The target is the mycobacterial lipoprotein LpqH, possibly just one domain of it, and the binder is an antibody Fv. All structures and binding effects here are computed predictions, not measurements.

Target sequence: MTAAALMVIASTAGCVEETKPERAKNARITVSGKTQTTQELSCRQFGWSMIIETKSGPARTRSLLQIGGEQPIAKTVDIQNFDGFSGVADEGAGNANVSLVNNSYVITGSAEGSDPENPGKTRTVPFRIETPC

Starting design: VH: EVQLLESGGGLVQPGGSLRLSCAASGFTFSDYDMNWVRQAPGKGLEWVSSINDGGDSTYYADSVKGRFTISRDNSKNTLYLQMNSLRAEDTAVYYCAGESTTDASEVWGQGTTVTVSS VL: DIQMTQSPSSLSASVGDRVTITCRSSQRISEFVNWYQQKPGKAPKLLIFVADNLMSGVPSRFRGSGSETDFTLTISGLQPEDSATYYCQQDLLGTMTFGGGTKVEIK

Backbone model:
């Protein structure tokens, strides 16, 4: 830019790197000891609710957090097709907790799902979802 | 004023192409996930395509996969939809819609009309 | 893709009536459903998110409920300005799936 510079123009210009997108951040999802990492992540706030969704191949997670109080509260965690497991942690099944660490939500708990090989039986598996929201 | 403004619609023959643009103003465009949603005359809303706030993840409805391409240029605050191999069933009003990743905001454009005559 | 089946496709009711619109998803989606209102010639407007949460500025006569696969939108005390088409919608990462819509007309 010179100082003199200039400029700038705009700088907008190609070097307007202040306008470049930030690098995508990784989410890490661990279910029953198996971990998948993905950059397909959505963090959306509606009022005092935060919806965090991840996608890793066929696996999806959706988490509903309440963020209006002193501490975030994990209301629902929905896990679909993670290494063949699908299950939920909510008021009626499983459990979930959330903390905010270094600008990342860390959601942990146990999710309850059906065993597809044994209909009528439930499975409860531990999970950890780390998202850079 | 928060605004999305679509343009680029028009009359095109089957097999033709169009490129839609959606210009954003009055908000931080790069904080929004963006979507194209269409509505055929007298019909309901149909999702077409989505792109995340950074532009690195894109998704398409089955009816448009391989023919349409969503993209965005955050430096120009603009969302795009390249539509190729157009068919009569693509005739619709096309809306762009943004969903904030940082608050509870949602923004819709007024729509631009695409007519594919058979 | 997830399909959202909405019922009825249209209804006609009087001012002051209670109307109920239903929506069913083809797969379990917990409570992750939204409701939109669209008036003729205008873009859709989000009314309710995550099954039962009203957007700021939406009248309390609108109420959402449901979970898993079955969802309802109820308007208690229908008003003339509520004449519109209503859509349920689920919003998986980067995708939107809308119901077929319910046109609500005032008698």
């Amino acid at each position: 830019m010179t100082a003199a510079a200039l400029m700038v123009i705009a700088s907008t210009a190609g070097c307007v790197e202040e306008t470049k997108p930030e690098r995508a951040k990784n989410a890490r999802i661990t279910v029953s000891g198996k971990t998948q990492t993905t950059q397909e992540l959505s963090c959306r706030q509606f009022g005092w609710s935060m919806i965090i969704e991840t996608k890793s191949g066929p696996a999806r997670t959706r988490s509903l957090l309440q963020i209006g109080g002193e501490q975030p509260i994990a209301k629902t965690v929905d896990i679909q097709n993670f290494d063949g497991f699908s299950g939920v942690a909510d008021e009626g099944a499983g459990n979930a907790n959330v903390s905010l660490v270094n600008n990342s939500y860390v959601i942990t708990g146990s999710a309850e799902g059906s065993d597809p090989e044994n209909p009528g039986k439930t499975r409860t598996v531990p999970f950890r979802i780390e998202t850079p929201c | 004023e928060v605004q999305l403004l679509e343009s680029g619609g028009g009359l095109v023959q089957p097999g033709g192409s169009l490129r839609l643009s959606c210009a954003a103003s009055g908000f931080t465009f790069s904080d929004y996930d963006m979507n194209w949603v269409r509505q055929a005359p007298g019909k309901g809303l149909e999702w077409v395509s989505s792109i995340n706030d950074g532009g690195d993840s894109t998704y398409y409805a089955d009816s448009v996969k391989g023919r349409f391409t969503i993209s965005r240029d955050n430096s120009k605050n603009t969302l795009y939809l390249q539509m190729n191999s157009l068919r009569a069933e693509d005739t619709a009003v096309y809306y762009c819609a943004g969903e904030s990743t940082t608050d509870a905001s949602e923004v819709w454009g007024q729509g631009t009309t695409v007519t594919v005559s058979s | 893709d997830i399909q959202m089946t909405q019922s009825p496709s249209s209804l006609s009711a009087s001012v002051g009536d209670r109307v109920t619109i239903t929506c069913r998803s083809s797969q379990r989606i917990s409570e992750f459903v939204n409701w939109y209102q669209q008036k003729p010639g205008k873009a859709p407007k989000l009314l309710i998110f995550v099954a039962d949460n009203l957007m700021s500025g939406v009248p309390s006569r609108f109420r959402g409920s449901g979970s898993e696969t079955d969802f309802t939108l109820t308007i208690s005390g229908l008003q003339p300005e509520d004449s519109a088409t209503y859509y349920c919608q689920q919003d998986l990462l980067g995708t939107m799936t809308f119901g077929g819509g319910t046109k609500v007309e005032i008698k």

The site lies mainly on strands, with charged residues such as R44, E53, R60, R62 and D78 alongside the hydrophobic F46, I51 and L64. Antibody residues carry H: or L: for the heavy or light chain and are numbered sequentially along each, while unprefixed residues are the target's.

The first mutant combines H:D103S and L:L92A, and the predicted verdict is reduced binding. In CDR-H3, H:D103 only grazes Q45, whereas L:L92 in CDR-L3 packs against E53, R60 and R62. The mutant has no reliable placement. Alanine is probably too short to cover those long side chains, though the paired changes cannot be separated.

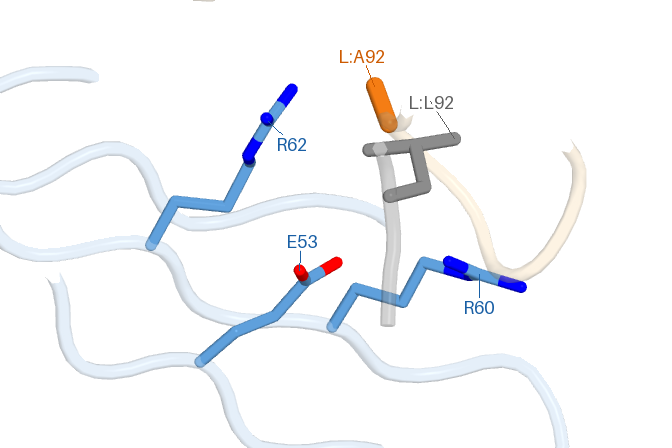
L:L92A laid onto the earlier pose near E53, R60 and R62, with the old side chain gray, the new one orange and target residues blue. Only one of the repeated predictions is pictured each time, with dashes for its possible hydrogen bonds; some don't hold up in repeat predictions, and the text doesn't count them.

L:F49L with L:G94W is predicted to strengthen binding. The framework residue L:F49 touches F46, and leucine reaches I51 as well, a good chemical match for this hydrophobic patch. In CDR-L3, tryptophan packs against E40 where glycine had no lasting contact. H:T102 gains a backbone hydrogen bond with Q45, while H:E99 loses its salt bridge to R44. Either new side chain could be responsible, and both carry forward.

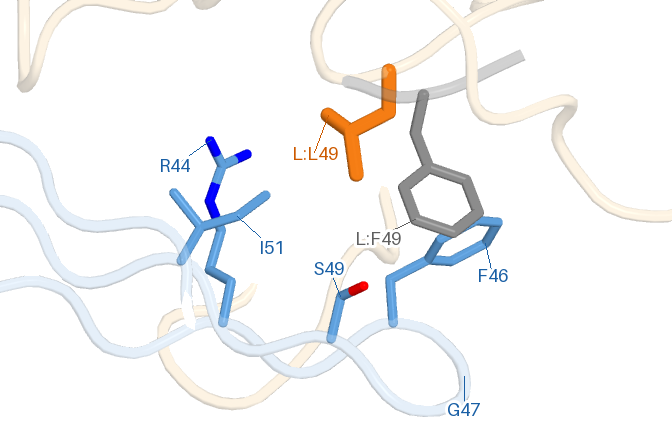
L:F49L beside F46, S49 and I51.

Set against the best design so far, the mutant with H:A104S and L:L93F is a much weaker predicted binder. Serine preserves the backbone bond to Q45 and the packing on F46. The leucine in CDR-L3 lay against L41, E53 and T54, but phenylalanine turns to R60, T61, R62 and Q80. Its ring may not fit the original spot.

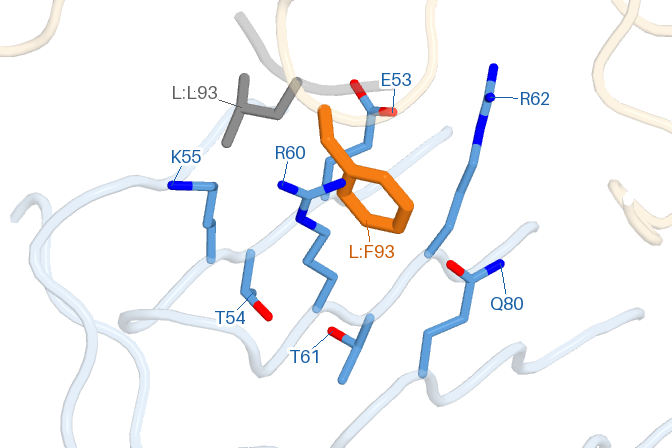
L:L93F among E53, T54, R60, R62 and Q80.

For H:D103Q with L:R28D, the computed verdict is sharply reduced binding. H:D103 only brushes C43 to Q45, and L:R28 in CDR-L1 rests on V88. No dependable pose emerges. Reversing the charge at L:28 could bring repulsion from the nearby acids D78 and D90.

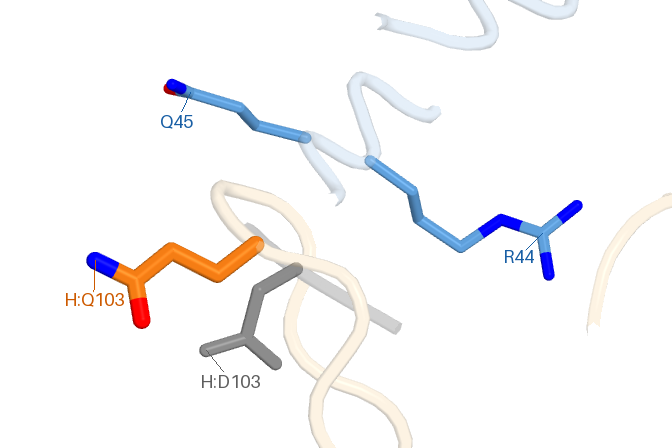
H:D103Q near R44 and Q45.

H:E99D plus L:L49H greatly weakens modelled binding, and the complex is left uncertain. The CDR-H3 glutamate was only just reaching R44, and aspartate is shorter. Histidine puts a polar ring where leucine packed on F46 and I51, plausibly a poor match for them.

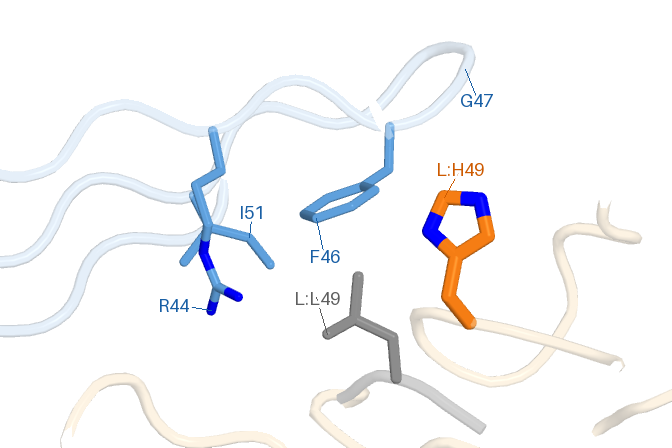
L:L49H near F46 and I51.

The mutant carrying H:D31Y and L:S30R is expected to bind far more weakly than the best design so far. H:D31 in CDR-H1 has no stable contact, while L:S30 in CDR-L1 hydrogen-bonds to D78. Arginine could in principle pair with that acid, but no convincing pose forms, perhaps because it is too long for the space.

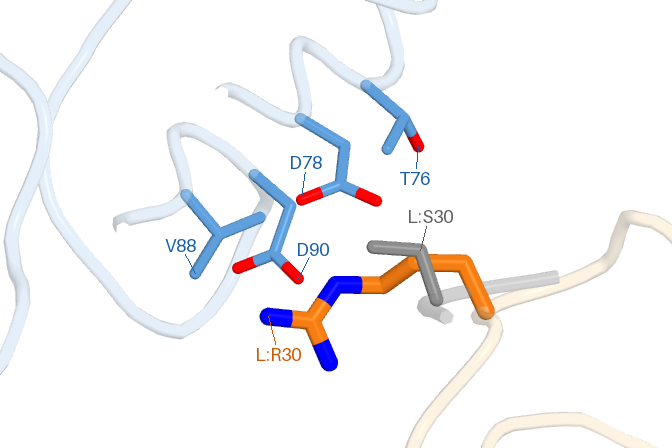
L:S30R near T76, D78, V88 and D90.

The predicted verdict on L:R28T with L:T95F is essentially unchanged binding. Threonine trades arginine's packing on V88 for a backbone hydrogen bond to Q80, and L:95 in CDR-L3 only skims R60 with either side chain. A positive charge at L:28 seems dispensable. Neither change is kept.

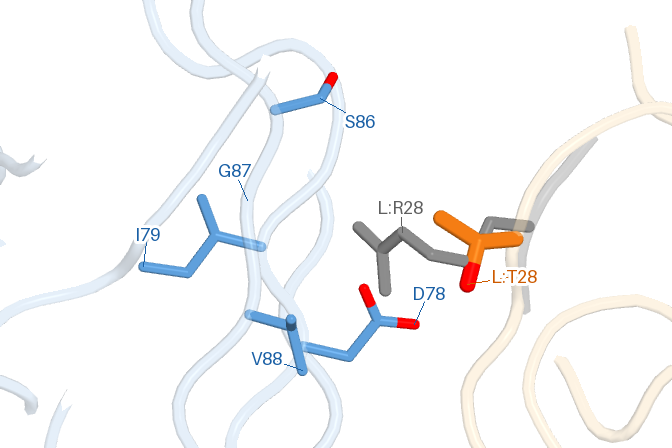
L:R28T near D78, G87 and V88.

Together, H:S100A and H:D103N weaken predicted binding. Both CDR-H3 positions go from glancing contacts to backbone hydrogen bonds with R44, but the pose shifts and L:D91 loses its salt bridge to that arginine. The new bonds apparently do not make up for the rearrangement.

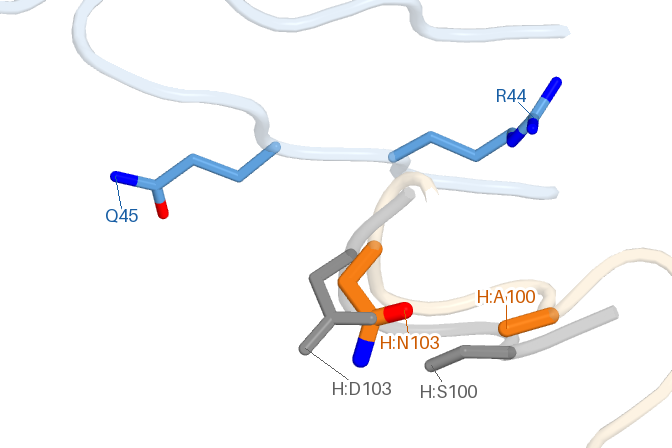
H:S100A and H:D103N beside R44 and Q45.

The mutant with L:S30A and L:F32I is a far weaker binder in the model than the best design so far. Alanine lacks serine's hydroxyl and bonds to D78 only through the backbone. The ring of L:F32 spanned R62, S63, L64, T76 and D78, whereas isoleucine reaches just R62. L:E31 also lets go of L64 and T76. CDR-L1 seems to need a broad, flat side chain against these strands.

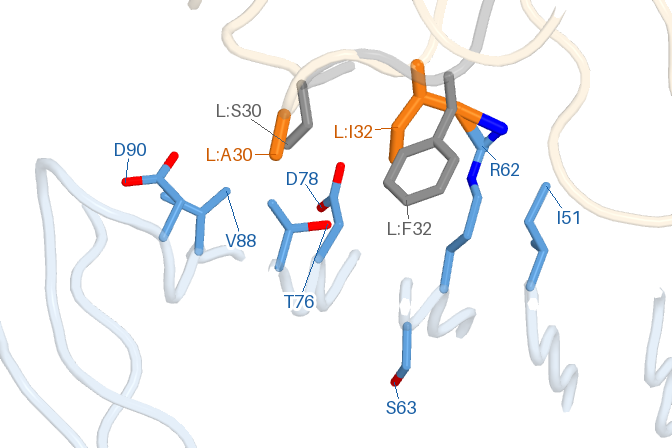
L:S30A and L:F32I near R62, T76 and D78.

For L:D91E with L:L92N in CDR-L3, the computed verdict is improved binding. The longer glutamate keeps the salt bridge to R44 and the backbone bond to R62 and adds packing on I51 and E53, although it remains near E53's like charge. Asparagine gives up leucine's packing on R62 but hydrogen-bonds to R60 and Q80, suggesting that an amide suits this polar spot. Both changes join the best design so far.

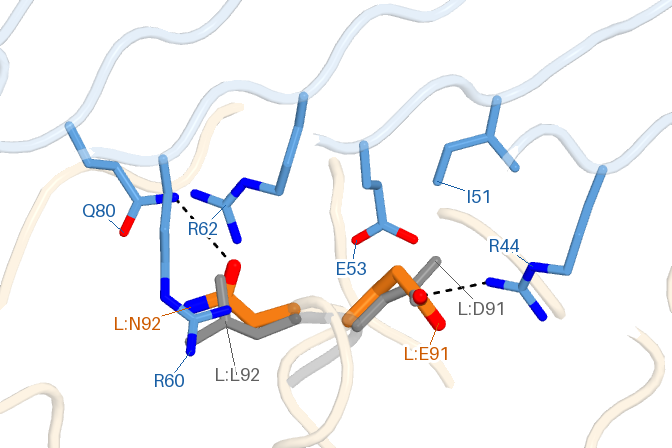
L:D91E and L:L92N among R44, I51, E53, R60 and Q80.

L:R28K with L:S30T is predicted to weaken binding greatly. Lysine loses the contact with V88, and threonine packs on T76, which serine only brushed. The pose moves, bringing H:D33 near E53 and H:D56 near E40, acid against acid, and pulling H:Y59 off E40 and K55. The added methyl at L:30 may force the move.

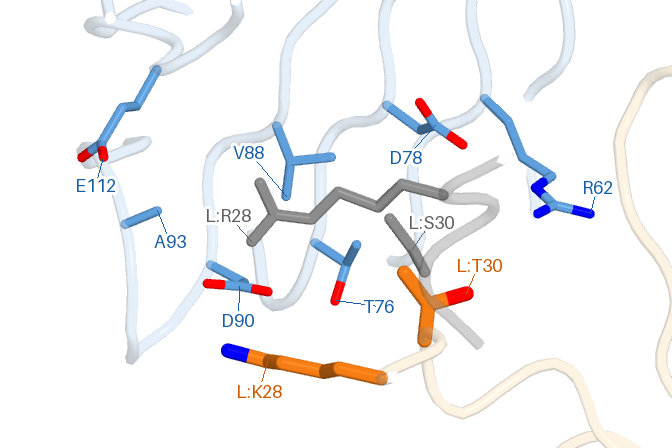
L:R28K and L:S30T near T76, D78 and V88.

Compared with the best design so far, the mutant with L:I29F and L:L93F is a much weaker predicted binder. L:29 in CDR-L1 loses its faint contacts with R62 and D78. Phenylalanine at L:93 again leaves leucine's place by E53 and T54 for R60 to R62 and Q80, and L:F32 comes off L64, T76 and D78. The repeat casts suspicion on the ring at L:93.

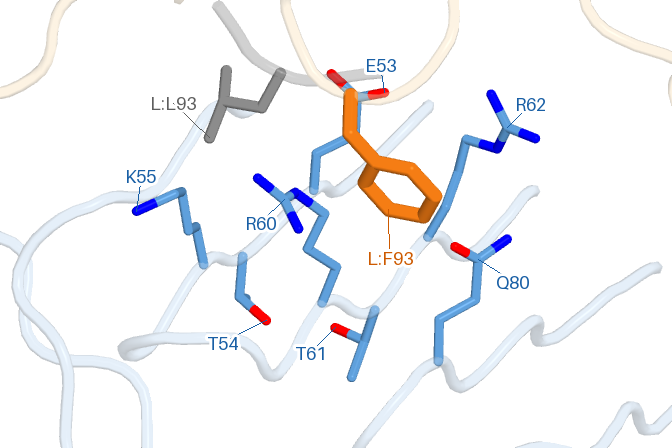
L:L93F near E53, T54, R60, R62 and Q80.

The modelled verdict on L:L49F with L:L93R is greatly reduced binding, with no trustworthy pose. Leucine at L:49 was packing on F46, as the original phenylalanine did in a workable complex. Arginine is therefore the likelier cause, since it replaces compact packing on L41, S42, E53 and T54 with a positive charge near K55 and R60.

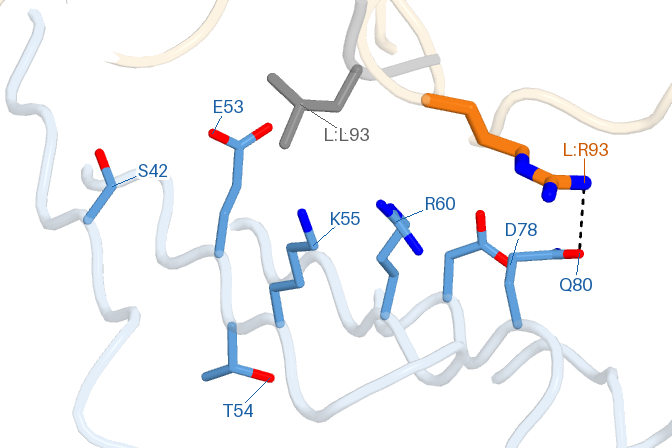
L:L93R near E53, K55 and R60.

H:T101I with L:L93W strongly weakens computed binding. In CDR-H3, isoleucine packs on E53 and makes a backbone bond to S42, where threonine only grazed C43 and R44. Tryptophan, like phenylalanine, relocates to R60 to R62 and Q80, and it hydrogen-bonds to D78. The pose shifts and H:Y59 loses E40 and K55, so bulk at L:93 again looks disruptive despite the new contacts.

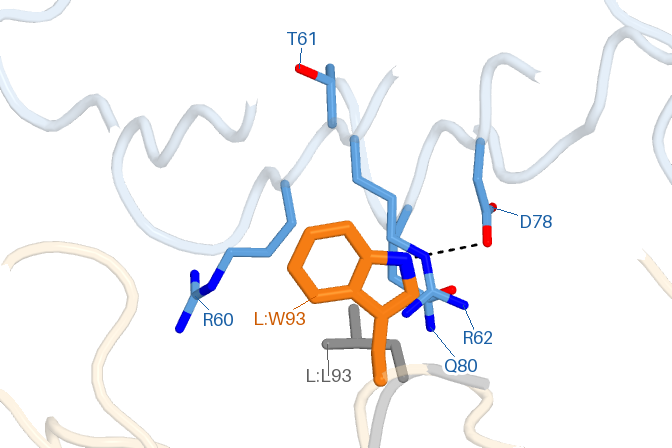
L:L93W near R60, R62, D78 and Q80, with the old binder laid onto the new pose.

The mutant pairing L:L49V with L:V50Y is expected to bind much more weakly than the best design so far, and it finds no clear placement. L:L49 packed on F46, and L:V50 in CDR-L2 on F46 and L64. Valine may fall short of this hydrophobic patch, or tyrosine may crowd it.

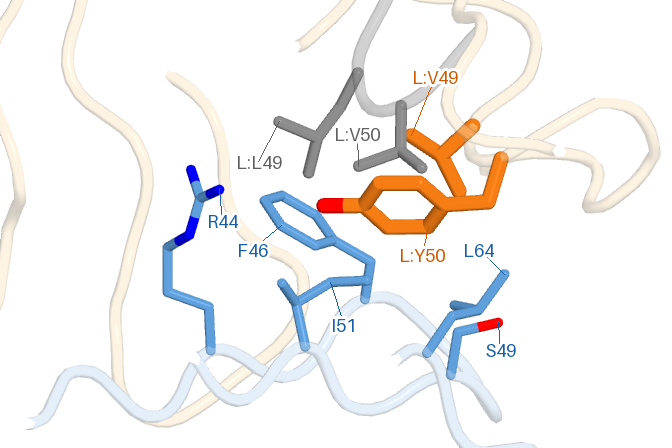
L:L49V and L:V50Y near F46, I51 and L64.

For L:N92K with L:L93I, the predicted verdict is sharply reduced binding. Lysine forms a salt bridge to D78 but holds R60 and Q80 only through backbone bonds. Isoleucine loses all of leucine's packing and the backbone bond to E53, and the pose shifts. Shape may matter at L:93 as well as size, though lysine could also drive the shift.

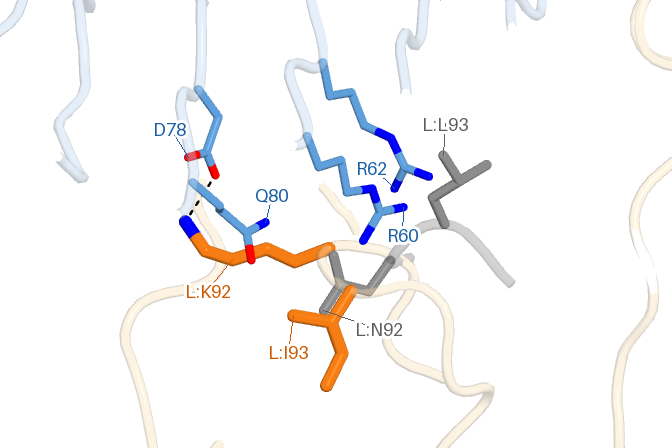
L:N92K and L:L93I near R60, D78 and Q80, with the old binder laid onto the new pose.

L:E31K with L:M96Y strengthens predicted binding. The CDR-L1 glutamate packed on L64 and T76 and hydrogen-bonded to T76. Lysine instead forms a salt bridge with the target's E91, in an acidic loop that should welcome a positive charge. The pose shifts, and H:S57 and H:Y59 in CDR-H2 hydrogen-bond to K55, although H:D56 comes near the like charge of E40. L:96 in CDR-L3 has no steady target contact before or after, so contacts cannot explain any part it plays. Both changes are kept.

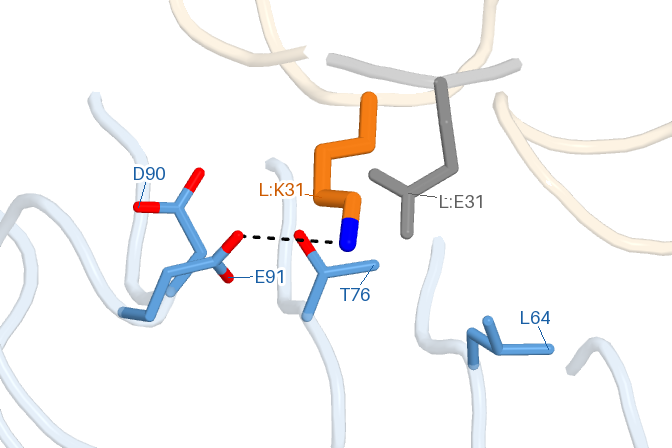
L:E31K near L64, T76, D90 and E91.

This last mutant is the best design overall, with a confidently modelled interface and far better predicted binding than the start. It carries L:E31K, L:F49L, L:D91E, L:L92N, L:G94W and L:M96Y.

Final design: VH: EVQLLESGGGLVQPGGSLRLSCAASGFTFSDYDMNWVRQAPGKGLEWVSSINDGGDSTYYADSVKGRFTISRDNSKNTLYLQMNSLRAEDTAVYYCAGESTTDASEVWGQGTTVTVSS VL: DIQMTQSPSSLSASVGDRVTITCRSSQRISKFVNWYQQKPGKAPKLLILVADNLMSGVPSRFRGSGSETDFTLTISGLQPEDSATYYCQQENLWTYTFGGGTKVEIK

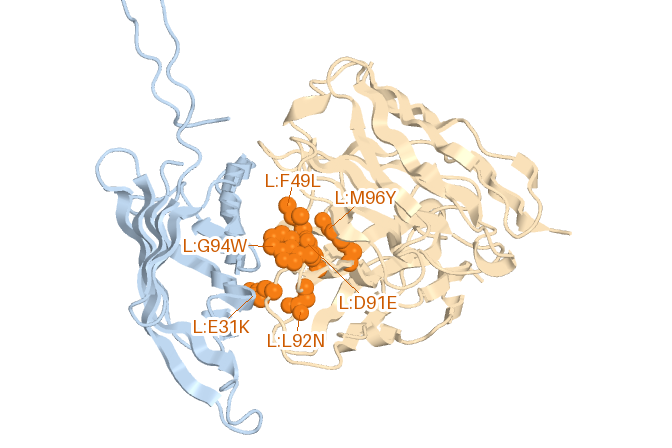
The final complex, with the target pale blue, the binder pale orange and the changed side chains as orange spheres.

Every change came in a pair, so single-position preferences are inferences. The predictions favor moderate aliphatic side chains, L:L49 and L:V50, on the patch of F46, I51 and L64, and a broad aromatic ring at L:32 across I51, R62 and T76. Next to it they favor a small serine at L:30 for D78 and lysine at L:31 for the target's E91.

In CDR-L3 they favor glutamate at L:91, which ends up paired with R60, an amide at L:92 for Q80, and tryptophan at L:94, which settles on K55 and R60. Leucine remains preferred at L:93, even though its final contact is only a backbone bond to Q80. On the heavy chain, H:E99 pairs with R44, the CDR-H3 backbone bonds to S42, R44 and Q45, and CDR-H2 hydroxyls meet E40 and K55.

The predictions argue against aromatic, charged or beta-branched residues at L:93, larger side chains at L:30, a smaller one at L:32, an acid at L:28 and replacing H:D103. New contacts that displace the established ones generally come with weaker predicted binding.